# Mutating a minibinder against arginine decarboxylase AaxB

The target is the pyruvoyl-dependent arginine decarboxylase AaxB from Synergistota.

Target sequence: MLPLPTLYMLVVGKGEGKKKLTAFDVALLDAGIGNMNLLRVSSVLPPGCTLASRLDIPAGSLLPVAYGSITSDVPGERIAAAIGVGVPEDPALSGMIMEFSAFTSADEASLRVEEMVREAFAFRGYPLKEVKVKAIEHVVDECGAVIAACPLFYERER

Starting binder: SRENAEIFRRNLARLGAEVEGGSPLAQLLFENIRFLPEDNPSLDPAVFDRLEPYVQKAIRGELSDKEFMEFVRLINQSQREGLQ

The two are predicted to dock like this:
Amino acid sequence: MLPLPTLYMLVVGKGEGKKKLTAFDVALLDAGIGNMNLLRVSSVLPPGCTLASRLDIPAGSLLPVAYGSITSDVPGERIAAAIGVGVPEDPALSGMIMEFSAFTSADEASLRVEEMVREAFAFRGYPLKEVKVKAIEHVVDECGAVIAACPLFYERER
Amino acid sequence: SRENAEIFRRNLARLGAEVEGGSPLAQLLFENIRFLPEDNPSLDPAVFDRLEPYVQKAIRGELSDKEFMEFVRLINQSQREGLQ
């Protein structure tokens, strides 16, 4: 059905609104993926997939994405989301995408997601080249949301 | 609500058993439905009735490309609407 994506990014966003829906939608927009048709995928980074510097795709595109998110309508509550990508030494092998979200700090979310990537590679039994992590936190004002995501996409053909 | 979450959870368990070991496309669609309660804890379980037919067609190998895109749009709407 879908060809294998060749590019990925790590993006984060946060939002506030009067309702959870608004806060979540703002968080998606802040992360740069709010104008896309999202298709949530599991934890596999395609073999040979490389890190991009921009999400250069048209609005309304179908966007496969691994993400973690959390919302809260409790003022003063700290929420965090983190996304982690494990890149294998052998580019013919799949990488791993892990996400974590909780009522915690971005630093703790980052540590947890890095642990999850390292555990996934230890279980798979092949060498890990590097771990890339991005996280975000937010202290809720009225109703808040955070997202951390790894969109998977293709080079734009001009 | 708690009751809505329980209804949705029971429907997920039933559909999950139907997709197990089957079509990769049906499993992908099911995974996107499965994540909805995590992203939207107040989700109306009636949304399940609108989404399930796409999974059933995928199980039977009868889901068209147009129907696949309809599912993607509906899942995205469900993620964002009903977060109340």

Every structure and every change in binding described here is predicted, not measured.

(1) Q: Does predicted binding rise with leucine in place of the binder's Phe68, phenylalanine in place of Ile75 and tyrosine in place of Glu81? A: No, it falls sharply. Of the original residues, only Phe68 reaches the target, grazing its Leu39 and Leu62. The mutant cannot be placed reliably on the target, and this result alone cannot tell the three mutations apart.

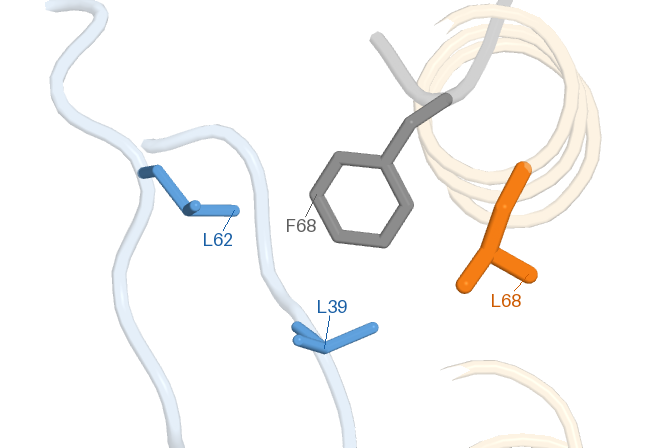
Leucine (orange) in place of Phe68 (gray), overlaid on the earlier pose, with target Leu39 and Leu62 in blue. In every panel, a dashed line is a polar contact in that particular model; the text follows the consensus of the predictions, so the two can differ.

(2) Q: What is the effect of leucine in place of Asp65? A: Unfavourable: predicted binding suffers. Asp65, on binder helix 4, has no lasting contact with the target, yet the mutant has no dependable binding pose. The contacts do not explain the loss.

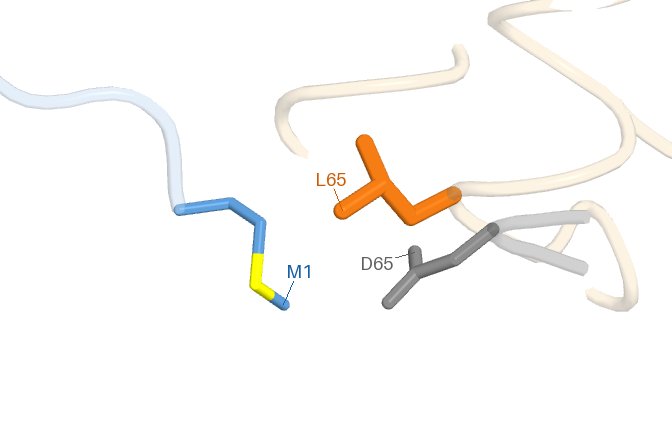
Leucine in place of Asp65, with target Met1.

(3) Q: Is the mutant with aspartate in place of Phe35, alanine in place of Phe68 and leucine in place of Asn76 an improvement? A: No, a predicted regression. Phe35 originally rests against target Arg40, and Asn76 hydrogen-bonds to the backbone of target Leu38. A leucine side chain cannot make that bond, and two aromatic rings vanish too. Any of these losses could matter, but the mutant's pose is too uncertain to say.

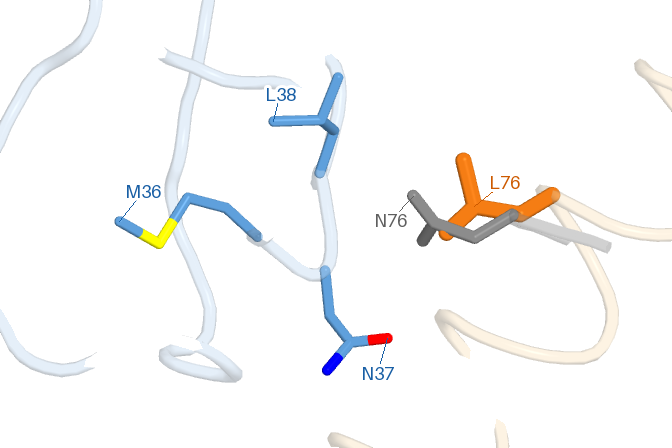
Leucine in place of Asn76, with target Met36, Asn37 and Leu38.

(4) Q: Tighter or looser with only leucine in place of Phe68? A: Much looser, by prediction. No convincing pose remains, so this mutation alone is enough to undermine the starting design. The ring's slight contact with target Leu39 and Leu62 does not account for so large an effect.

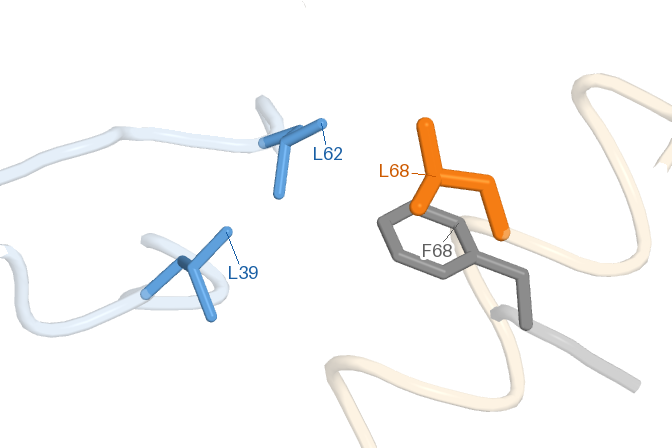
Leucine in place of Phe68, with target Leu39 and Leu62.

(5) Q: Does binding rise with glutamine in place of Asn32, tryptophan in place of Phe35 and leucine in place of Ser78? A: Yes, it is predicted to rise, and this mutant replaces the start as the running best. On binder helix 2, Gln32 keeps the hydrogen bond to the backbone of target Arg40 and adds contact with target Leu39. Trp35 spreads across target Arg40, Val41 and Ser42, where Phe35 meets only the arginine. Position 78 stays out of contact. The broader ring plausibly helps, though it is not tested alone.

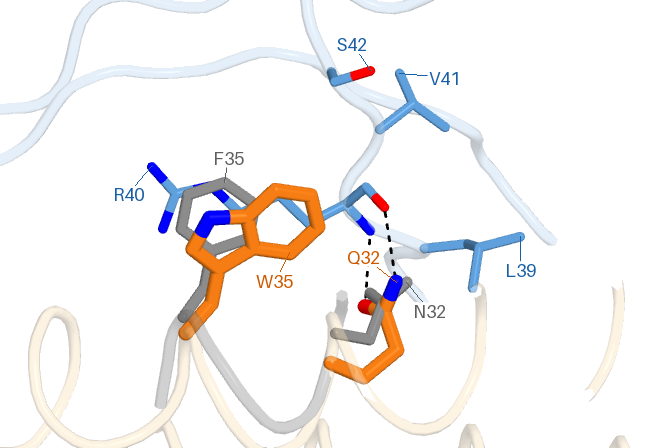
Tryptophan in place of Phe35 and glutamine in place of Asn32, with target Leu39, Arg40, Val41 and Ser42.

(6) Q: What is the effect of asparagine in place of Gln32, phenylalanine in place of Trp35 and glutamine in place of Asn76? A: Very unfavourable: computed binding suffers badly, and no trustworthy pose emerges. Two mutations restore starting residues. The third lengthens the amide side chain that bonds to the backbone of target Leu38, which may spoil that bond's geometry.

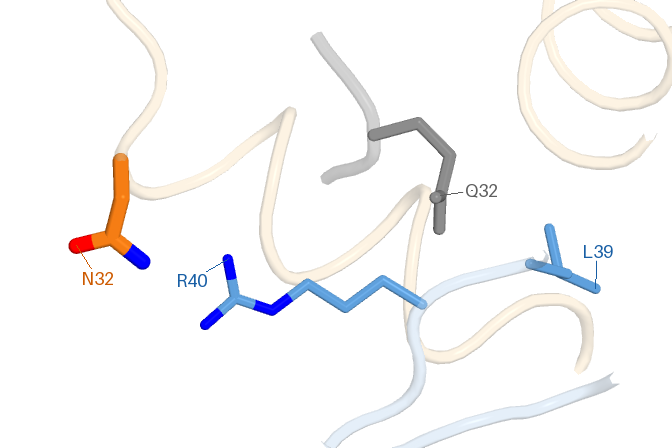
Asparagine in place of Gln32, overlaid on the earlier pose, with target Leu39 and Arg40.

(7) Q: Do valine in place of Asp39, tryptophan in place of Val72 and arginine in place of Glu81 make an improvement? A: No, a large predicted regression, with no reliable pose. Valine cannot reproduce Asp39's salt bridge to target Arg40 or its hydrogen bond to target Tyr67. Tryptophan may also be too bulky where Val72 nestles against target Asn37 and Leu62. Glu81 only brushes target Thr22.

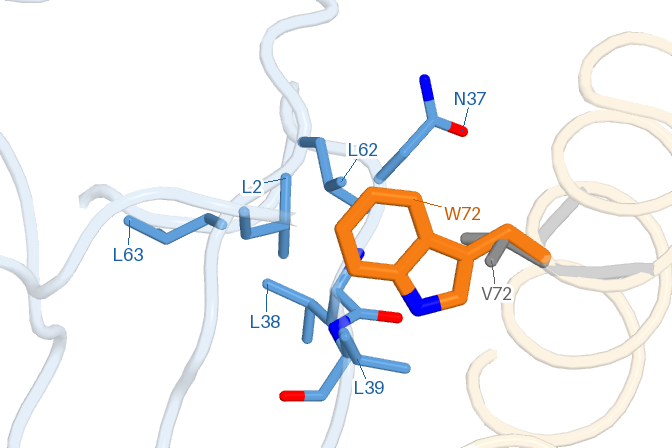
Tryptophan in place of Val72, overlaid on the earlier pose, with target residues including Asn37, Leu38, Leu39 and Leu62.

(8) Q: Tighter or looser with phenylalanine in place of Trp35 and alanine in place of Gly82? A: Looser, as modelled. Phe35 still reaches target Arg40, Val41 and Ser42, while Ala82 gives up glycine's faint contact with target Thr22. The binder shifts, and its Asp39 loses hold of target Tyr67. The smaller ring may seat the helix differently, though the alanine could contribute.

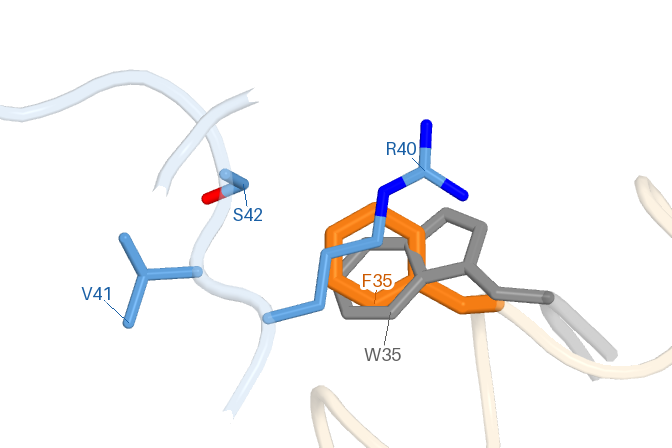
Phenylalanine in place of Trp35, with target Arg40, Val41 and Ser42.

(9) Q: Does binding rise with glutamine in place of Glu70? A: Yes, predicted binding rises, making this the running best. The mutation removes a negative charge from binder helix 4, but neither side chain holds a contact with the target, so the contacts leave the gain unexplained.

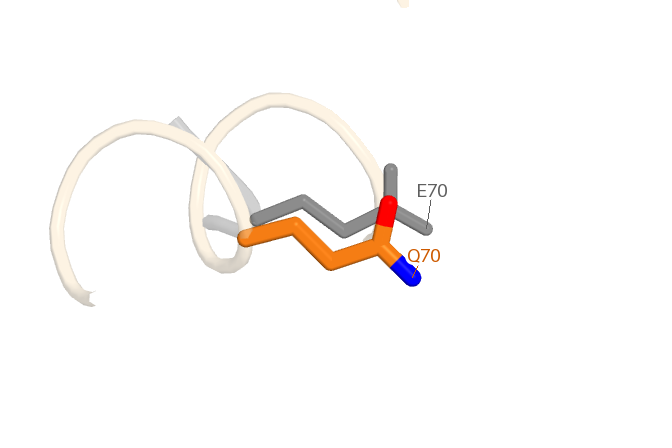
Glutamine in place of Glu70, with no target residue close enough to draw.

(10) Q: What is the effect of asparagine in place of Gln32, valine in place of Pro37 and leucine in place of Phe68? A: Favourable: predicted binding improves, and all three carry forward. Asn32 keeps the bond to the backbone of target Arg40. Val37 makes no steady contact, though removing proline may relax helix 2. The binder shifts: Leu68 trades target Leu39 for target Leu2 and Leu62, binder Leu28 gains target Val41, and Val72 gains target Leu39. The same leucine at 68 harms the starting design, so its effect apparently depends on the surrounding sequence.

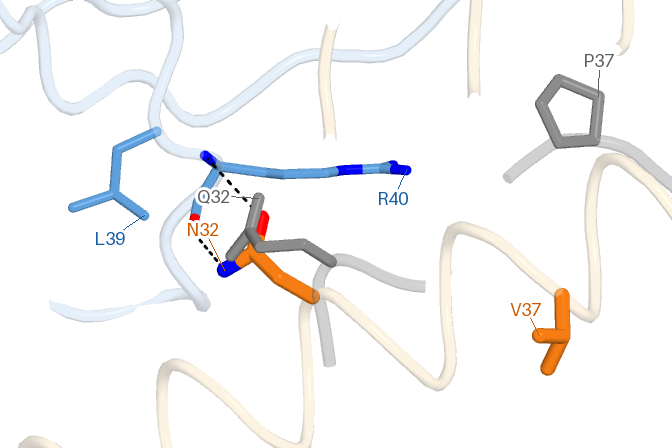
Asparagine in place of Gln32 and valine in place of Pro37, with target Leu39 and Arg40.

(11) Q: Is glutamate in place of Val72 an improvement? A: No, a severe predicted regression. Val72 sits against target Asn37, Leu39 and Leu62. Glutamate gains a hydrogen bond to the backbone of target Leu38 but loses target Leu39. Burying a charge among leucines probably costs far more than the bond repays.

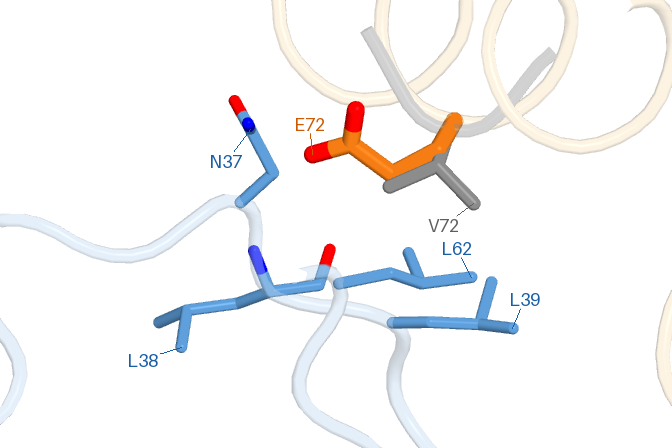
Glutamate in place of Val72, with target Asn37, Leu38, Leu39 and Leu62.

(12) Q: Tighter or looser with glycine in place of the binder's Ser42? A: Neither, really: predicted binding is about the same. This loop position has no lasting target contact with either residue, and the running best keeps serine.

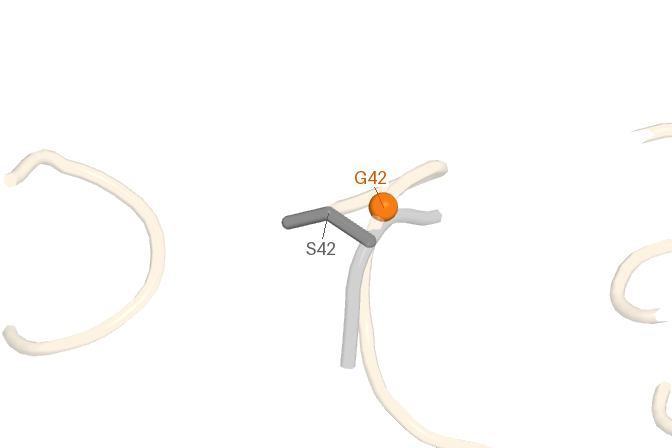
Glycine in place of binder Ser42, with no target residue close enough to draw.

(13) Q: Does binding rise with phenylalanine in place of Trp35, aspartate in place of binder Ser42 and phenylalanine in place of Leu68? A: No, it is predicted to fall steeply. The smaller ring at 35 loses target Ser42, while Asp42 stays out of contact. Phe68 adds target Leu39 as Val72 loses it, suggesting that the ring competes with valine for that surface here.

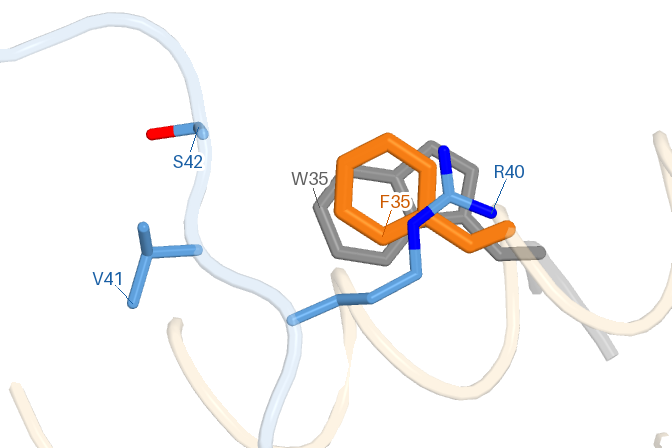
Phenylalanine in place of Trp35, with target Arg40, Val41 and Ser42.

(14) Q: What is the effect of phenylalanine in place of both Trp35 and Leu68, with glutamine in place of Arg73? A: Very unfavourable: modelled binding suffers greatly. Positions 35 and 73 keep their partners, but Phe68 loses target Leu2 and only skims target Leu39 and Leu62. Binder Leu28 and Val72 lose target Val41 and Leu39, respectively. This mutant shares both phenylalanines with the previous one, which casts suspicion on the pair without isolating either.

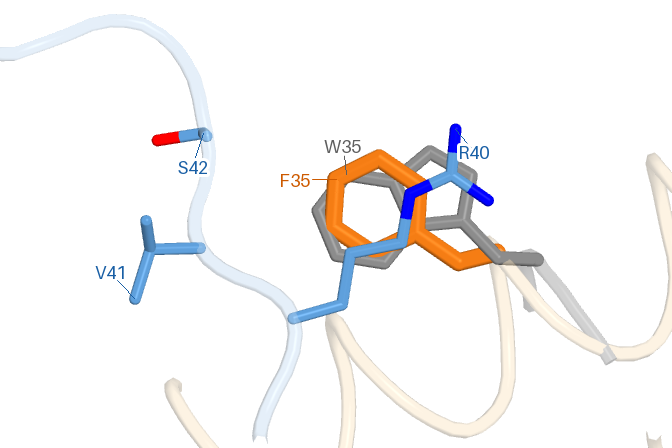
Phenylalanine in place of Trp35, beside target Arg40, Val41 and Ser42.

(15) Q: Do glutamine in place of Arg73 and serine in place of Leu78 make an improvement? A: Yes, a predicted improvement, and both are kept. Gln73, like arginine, only grazes target Asn37, and position 78 remains out of contact. Val72 gains target Leu38, so the benefit may be indirect, but the mutated residues' own contacts do not explain it.

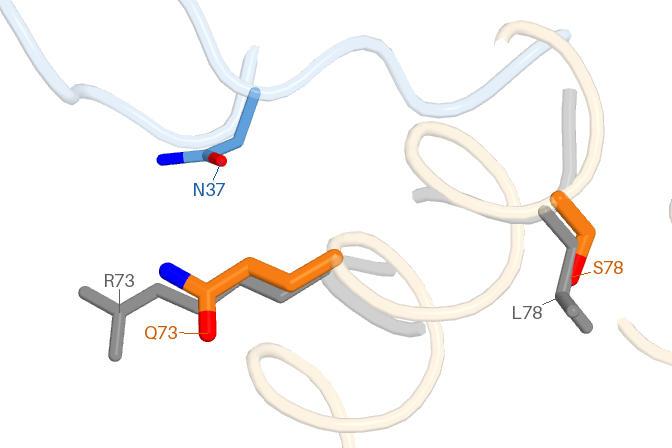
Glutamine in place of Arg73 and serine in place of Leu78, with target Asn37.

Mutant 15 is the best design overall, with a confidently modelled interface and far better predicted binding than the start. It differs from the start by Trp35, Val37, Leu68, Gln70 and Gln73.

Final binder: SRENAEIFRRNLARLGAEVEGGSPLAQLLFENIRWLVEDNPSLDPAVFDRLEPYVQKAIRGELSDKELMQFVQLINQSQREGLQ

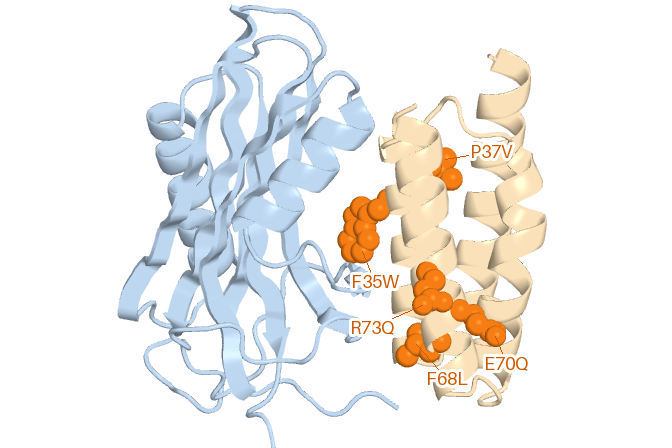
The final complex, with the target pale blue, the binder pale orange and side chains that differ from the start as orange spheres.

The predictions favour a binder that grips the target's Asn37 to Ser42 stretch with two helices. On helix 2, they favour a broad tryptophan at 35 over target Arg40, Val41 and Ser42, supported by Leu28. An amide at 32 bonds to that arginine's backbone, and Asp39 pairs with its charge.

On helix 4, they favour compact, nonpolar Val72, with Leu68 and Met69 nearby, against the patch around target Leu62. Asn76 hydrogen-bonds to the backbone of target Leu38, and Gln79 to target Tyr67. Arg80 pairs with target Asp25, and Leu83 covers target Leu21 and Phe24.

The predictions argue against glutamate at 72, leucine at 65, and leucine at 68 in the otherwise unchanged starting sequence. Less certainly, because the mutations come in groups, they disfavour shrinking Trp35, enlarging Val72, replacing Asp39 or Asn76, and restoring Phe68 in the later designs.